Biochemist: Which surface does this minibinder cover on the Flavobacteriaceae RimI-like acetylase?
The target: MLSENVIVREVRNDEISTLLSLSRSTYITAFAHLNKASDMELYLEQAFTLRKTKEEYKNPESFFFFAEYKGKLVGYLKLNLGKAQTETPFKNALEIQRIYVVEGFQGLKIGEHLLHFTTQFAISKKVDVIWLGVWEKNERAIAFYERHGYHIFSNHEFWLGTDLQFDYLMQFKLPEA
The starting binder, our first template: GPGSMNIEDDIRHLFVVLRYLKENPSEEAERKIRMVEARIRRLIRRYLAEGNNDPEFLSEIGL

Folding the sequences together gives this model.
């Protein structure tokens, strides 16, 4: 059951610094306790900078959204179409590159709100498939996606700093119209 | 999990990782240098095979 008190909306151009701060903090919360500090630092210094965030925001095929609860930012999405996708496993697809919930707001089903929004966004863009990569050791996230109809279809390697990791690639096929 | 990056950013990241490993020698670092170098070569081959040829990027990575 999704609450009307959680709103998903577009990130505005004047919110790019806020987007950077939120994306860094949610990534750190999610992964810092599971990885070496040096590996985290190497990755964060490249992936979450103001220059990179501005570049990604200005890409017309990348889309950023905030989740808000009672005026507070409680999560965010990065969705990619076309050539903005990190890989092209399907001809007509939407990638969830980033989906994160701010710590302290887990009981409000923010992740479910973001995923529901993603499905509606994908329908509006007339794509056939939604796909994502998820670290194979992130069992909670994998279970979350499986509960919502996503299925593993492939994997790929990813280097987090000096640590070689493997991601599952998961897909959700949209109903035909 | 981590997050995928586009292929150019993946290559850039791996060069940073390679520099870090070379500046922090150990037996583990030596093994990882070979793995990272092999991965960089595979990604560059894929980048070129996909028809990409951004001269600024190629110059940045020494090609």
């Amino acid at each position: 059951m999704l609450s009307e008190n959680v709103i998903v909306r577009e990130v505005r151009n004047d919110e790019i610094s806020t987007l950077l701060s939120l994306s860094r903090s949610t990534y750190i919360t999610a992964f810092a306790h599971l990885n070496k500090a040096s590996d985290m630092e190497l990755y964060l210094e490249q992936a979450f900078t103001l220059r990179k965030t501005k570049e990604e925001y200005k890409n017309p095929e990348s889309f950023f959204f905030f989740a808000e609860y009672k005026g507070k930012l409680v999560g965010y999405l990065k969705l990619n179409l076309g050539k903005a996708q990190t890989e092209t496993p399907f001809k007509n697809a939407l990638e969830i590159q980033r989906i994160y919930v701010v710590e302290g707001f887990q009981g409000l089903k923010i992740g479910e709100h973001l995923l529901h929004f993603t499905t509606q966004f994908a329908i509006s863009k007339k794509v056939d498939v939604i796909w994502l990569g998820v670290w194979e050791k992130n069992e909670r996230a994998i279970a979350f996606y499986e509960r919502h109809g996503y299925h593993i279809f492939s994997n790929h390697e990813f280097w987090l700093g000096t640590d070689l990791q493997f991601d599952y690639l998961m897909q959700f096929k949209l109903p035909e119209a | 999990g981590p997050g995928s990056m586009n292929i150019e950013d993946d290559i850039r990241h791996l060069f940073v990782v390679l520099r870090y490993l070379k500046e922090n020698p150990s037996e583990e670092a030596e093994r990882k240098i070979r793995m990272v170098e092999a991965r960089i070569r595979r990604l560059i081959r894929r980048y070129l095979a996909e028809g990409n040829n951004d001269p600024e990027f190629l110059s940045e990575i020494g090609l």

Structural biologist: Its two helices cover target strand residues E157 to W159, the G161–T162 loop and a helical patch around Y43 and Q46. Its N-terminal loop reaches target W135 and Q97. All structures and binding effects here are computed, not measured.

Biochemist: Does H13N+Y20F improve affinity? In helix 1, H13 packs against target Y43 and Q46 and hydrogen-bonds to Q46 and the W159 and G161 backbone; Y20 touches target L42 and T162.

Structural biologist: No, predicted affinity is steady, so the template stays. N13 retains only the W159 bond. F20 keeps its partners, suggesting the hydroxyl is dispensable.

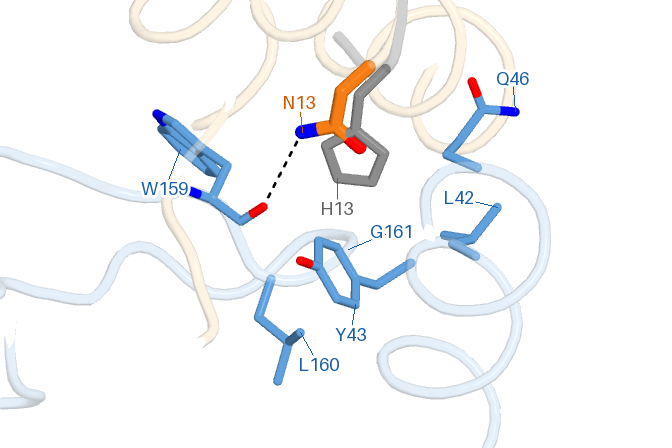
H13N, with the old side chain gray, the new one orange, and target residues including Q46, W159 and G161 blue. In every panel, a dashed line is a polar contact in that particular model; the text counts only contacts that most of the models share.

Biochemist: Is P2A+D9E+M35L favourable? P2 touches target W135 and F158, D9 salt-bridges target K52, and M35, in helix 2, rests on target W159.

Structural biologist: Unfavourable, by prediction. A2 shifts to target F31, while L35 still touches W159. E9 loses the bridge and approaches target E55 and E56, so repulsion may contribute.

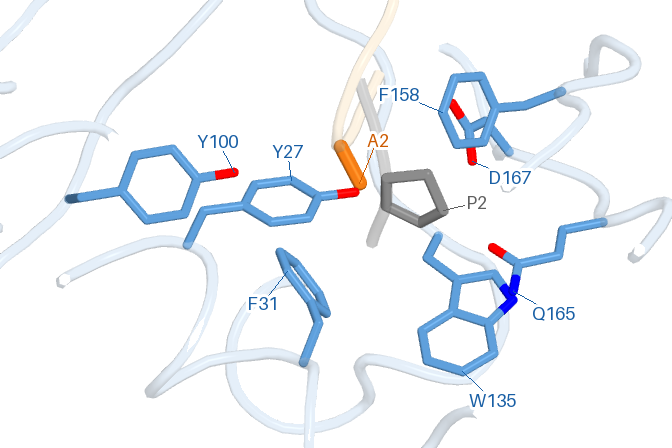
P2A with target F31, W135 and F158.

Biochemist: Where does R12K+E27A land? R12 grazes target Q46; binder E27 has no lasting contact.

Structural biologist: Above the template in the predictions, so it becomes the new one. K12 still only grazes Q46 and A27 has no steady partner, leaving the gain unexplained.

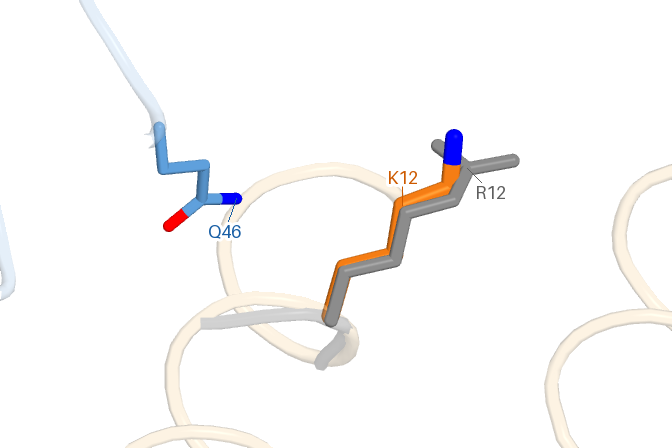
R12K with target Q46.

Biochemist: Is M5L+M35F worse at binding? M5, in the N-terminal loop, lies against target Y43 and F158, and M35 against target W159.

Structural biologist: Yes, it is predicted to be far worse, with no reliable placement. Either site may poorly accommodate a shape less flexible than methionine's.

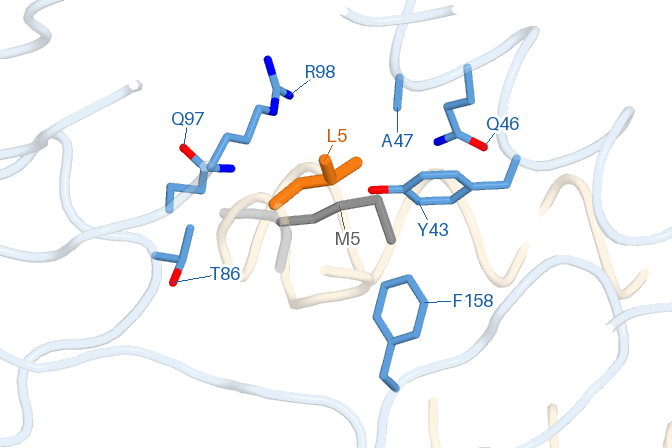
M5L with target Y43 and F158.

Biochemist: Does V16L raise affinity? V16 just brushes target L42.

Structural biologist: No, computed affinity holds steady, and we keep valine. Leucine brushes target L42 and Q46, probably too lightly to matter.

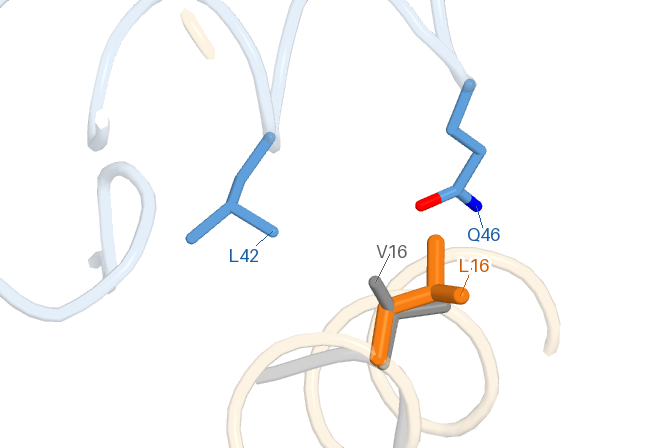
V16L with target L42 and Q46.

Biochemist: Does G3N+V16T+V17M help or hurt? G3 skims target Y27, Y43 and F158, V16 skims L42, and V17 sits against the target's G161–T162 loop.

Structural biologist: It hurts badly in the predictions, which give no trustworthy arrangement. Losing glycine's flexibility or crowding that loop could be responsible.

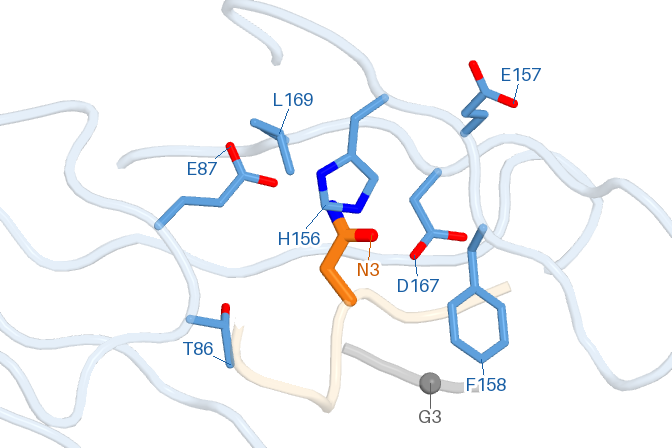
G3N laid onto the template's pose, with target H156, E157 and F158.

Biochemist: How does S4T compare? S4 touches target T86, and its backbone hydrogen-bonds to target Q97.

Structural biologist: On par, as modelled, so serine stays. Threonine preserves both interactions and adds hydrogen bonds to target T86 and E95, perhaps merely replacing bonds to water.

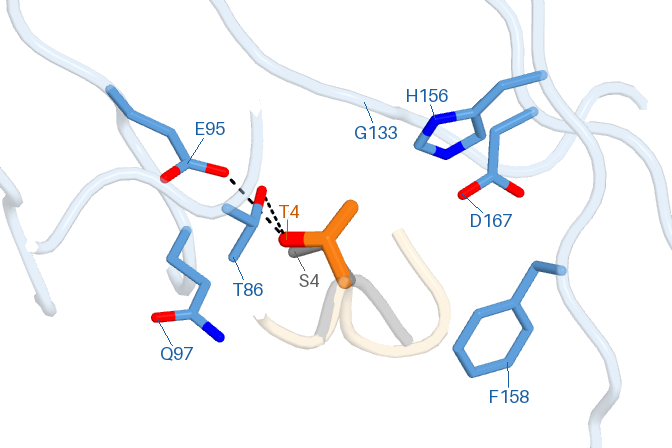
S4T with target T86, E95 and Q97.

Biochemist: Is K22R+M35R+N52D a weaker binder? Of these binder residues, only M35 has a steady partner, target W159.

Structural biologist: Yes, it is predicted to be weaker. Yet R35 touches target W159 and L164 and salt-bridges E157, while D52 pairs with target K83; R22 stays uninvolved. Stripping water from those charges may cost more than pairing repays.

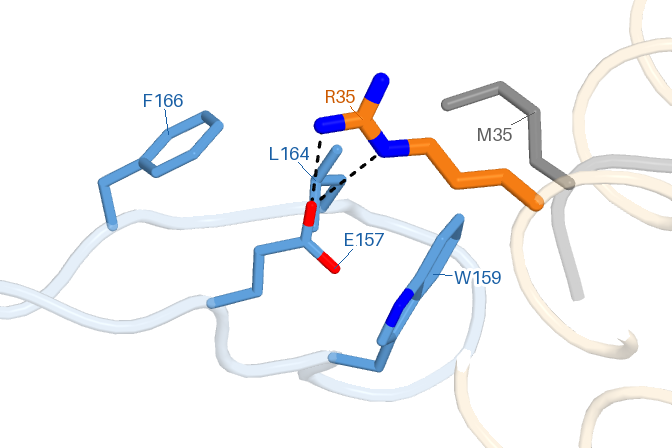
M35R with target E157, W159 and L164.

Biochemist: Does D9V+H13S+V17W improve affinity? D9 bonds to target Q46 and K52, H13 links the target's helical patch to its W159 and G161 backbone, and V17 meets target G161 and T162.

Structural biologist: No, expected affinity plummets, and the pose is uncertain. Valine cannot salt-bridge, serine probably falls short, and tryptophan may crowd the loop.

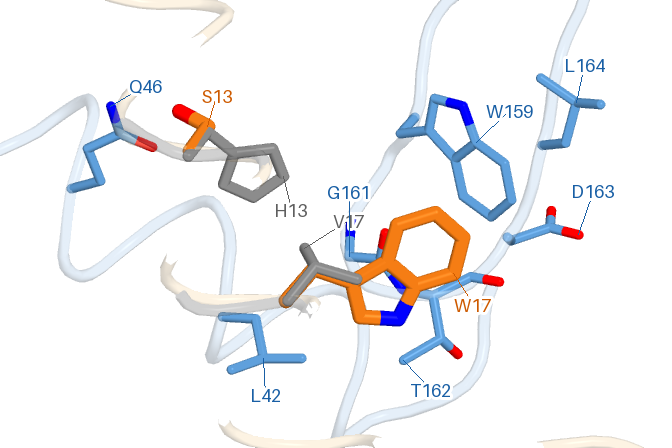
H13S and V17W laid onto the template's pose, with target Q46, W159, G161 and T162.

Biochemist: Is P2A+Y20I+R39Q favourable or unfavourable? P2 contacts target Y27, F31 and W135, Y20 touches target L42 and T162, and R39 salt-bridges target E157.

Structural biologist: Unfavourable, the predictions say. I20 keeps its partners, but A2 loses W135 and Q39 hardly reaches E157. Both mutants containing P2A lose W135 and decline, though neither isolates it.

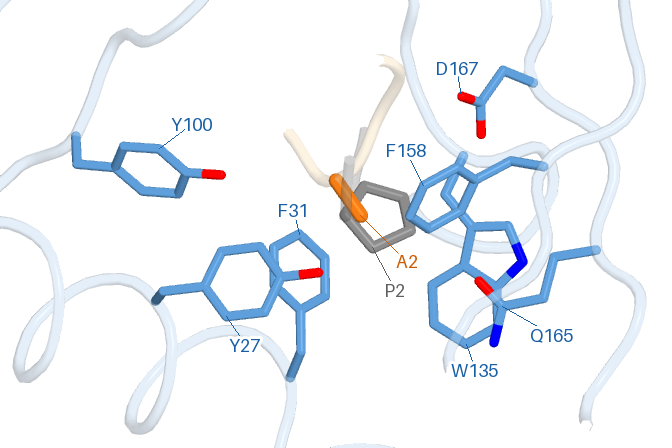
P2A with target Y27, F31 and W135.

Biochemist: Where does P2E+V36F fall? P2 nestles against target F31 and W135, and V36 against target W159.

Structural biologist: Far below the template, with no dependable predicted complex. A charge among aromatic rings may be costly, or phenylalanine may not fit beside W159.

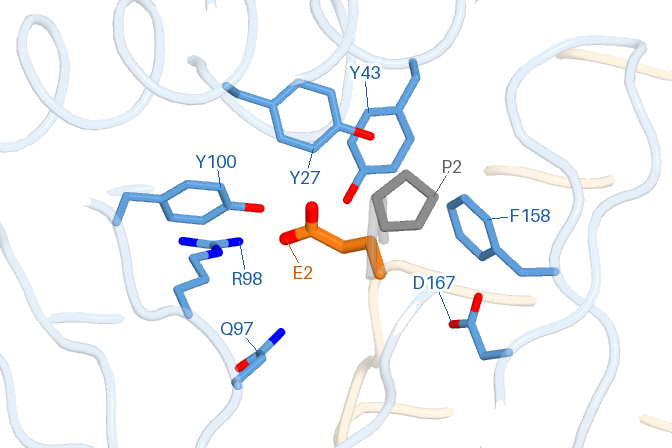
P2E laid onto the template's pose, with target Y27, Y100 and F158.

Biochemist: Does L14W+V16F bind less well? L14 leans on target W159, and V16 grazes target L42.

Structural biologist: Yes, far less well by prediction, and its placement is unresolved. The larger rings may keep helix 1 from seating.

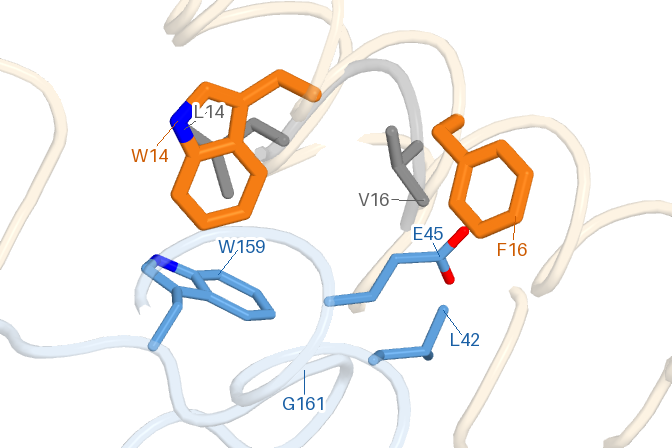
L14W and V16F with target L42, E45 and W159.

Biochemist: Does M5F strengthen binding? M5 contacts target Y43 and F158.

Structural biologist: Yes, predicted affinity improves, making this the template. F5 keeps both partners and adds target Q46 and A47, although binder S4 loosens from target T86. The broad nonpolar ring probably covers the helical patch better.

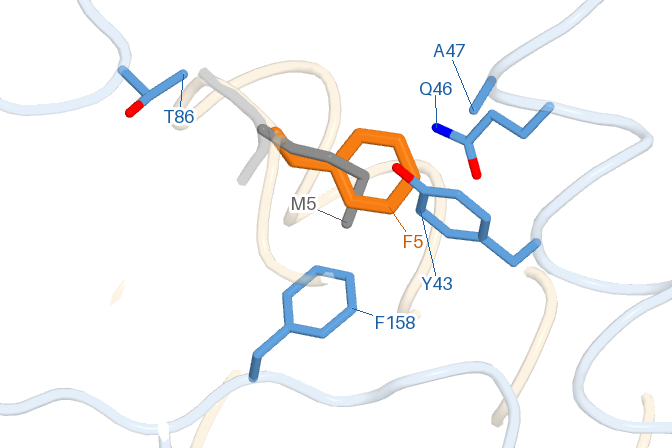
M5F with target Y43, Q46, A47 and F158.

Biochemist: Is S4H+F5Y favourable? S4 now only skims target Y43, T86, Q97 and F158; F5 covers target Y43, Q46, A47 and F158.

Structural biologist: Unfavourable, as computed. H4 gains contacts, including target H156 and a hydrogen bond to E87, but Y5 loses Q46 and A47. The hydroxyl may suit that patch poorly, or histidine may displace the loop.

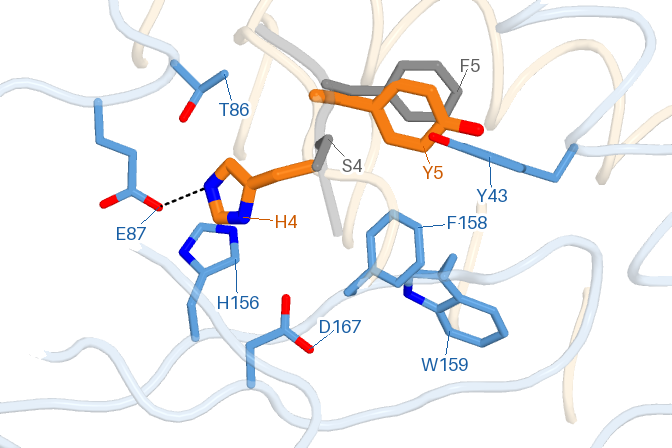
S4H and F5Y with target Y43, T86, E87, H156 and F158.

Biochemist: Where does D9P+H13G land? D9 bonds to target Q46 and K52, and H13 to target Q46 and the W159 and G161 backbone.

Structural biologist: Far below the template, with no credible modelled pose. Both side-chain anchors disappear, and proline and glycine tend to destabilize helices.

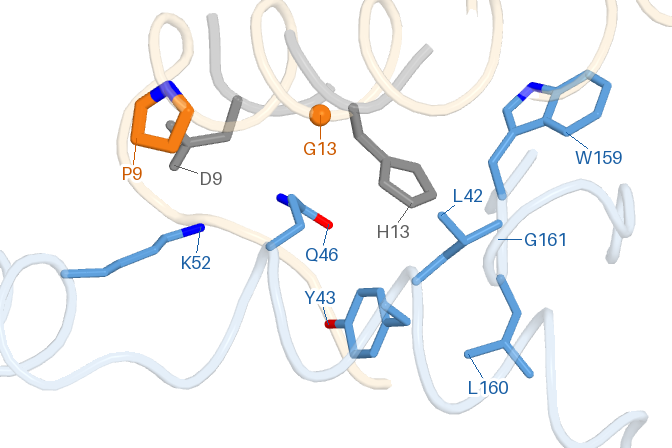
D9P and H13G with target Q46, K52, W159 and G161.

Biochemist: Is K32Y worse? K32, in helix 2, lies along target W159 and T162 and hydrogen-bonds to the T162 backbone.

Structural biologist: Yes, far worse in the predictions, which cannot place it convincingly. Lysine's slender chain and terminal amine probably fit this loop in a way a rigid ring cannot.

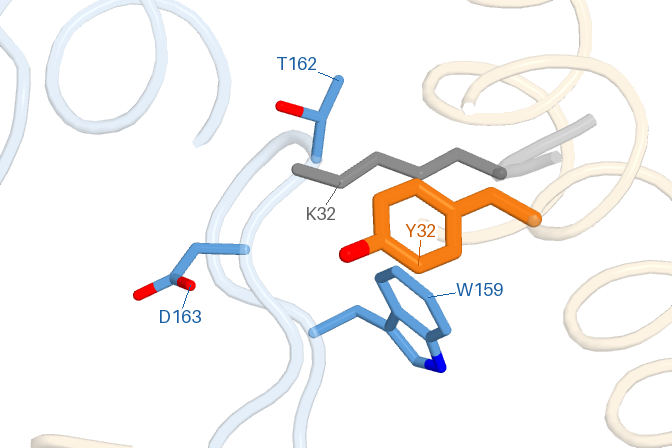
K32Y with target W159, T162 and D163.

Biochemist: Does H13Y+R39H+L48F improve affinity? H13 touches target L42 and Q46 and bonds to Q46 and the W159 and G161 backbone. R39 now only brushes target E157 and W159; L48 has no steady partner.

Structural biologist: Yes, predicted affinity improves, and the mutations are kept. Y13 packs against target Y43, Q46 and W159, retaining the bonds to the target backbone. H39 touches E157 and both touches and hydrogen-bonds to W159; F48 stays uninvolved. Fuller coverage of W159 may outweigh the binder loop's lost contacts with target G133, W135 and F158, but no mutation earns sole credit.

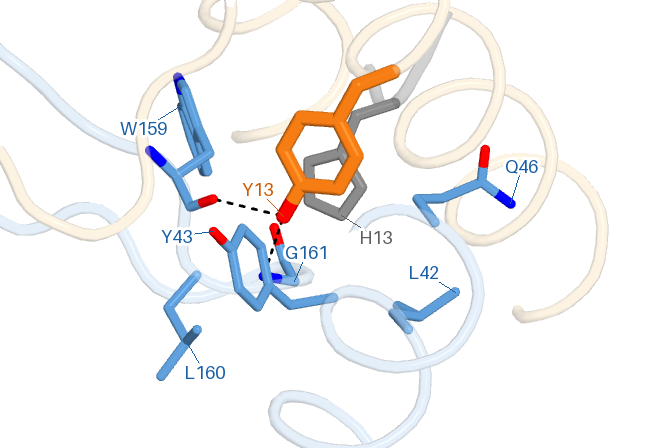
H13Y with target Y43, Q46, W159 and G161.

Biochemist: Which design is best overall?

Structural biologist: That one, combining M5F+R12K+H13Y+E27A+R39H+L48F. It has a confidently modelled interface and is predicted to bind far better than the start.
Its sequence: GPGSFNIEDDIKYLFVVLRYLKENPSAEAERKIRMVEAHIRRLIRRYFAEGNNDPEFLSEIGL

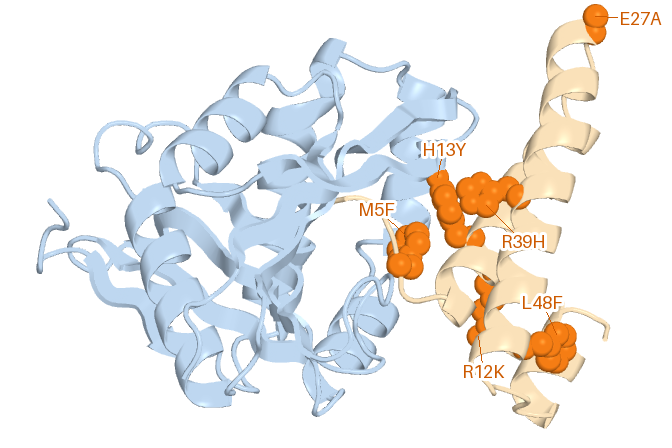
The final complex, with the target pale blue, the binder pale orange and the mutated side chains as orange spheres.

Biochemist: What does this target want from a binder?

Structural biologist: The predictions favor enclosing target W159 with nonpolar binder residues L14, M35 and V36, alongside Y13 and H39. Position 13 appears to suit a ring that also hydrogen-bonds to the target backbone, though asparagine is tolerated alongside Y20F. The target's helical patch favors phenylalanine at binder position 5, and its G161–T162 loop is met by binder V17, Y20, L21 and especially K32. Binder D9 and R42 supply charge partners for target K52 and E157.

Avoid tyrosine at binder position 32. Less certainly, because these mutations come in combination, avoid extra bulk at 14, 17, 35 and 36, replacing P2, and helix breakers at 9 and 13. Extra hydrogen bonds or salt bridges do not guarantee better predicted binding.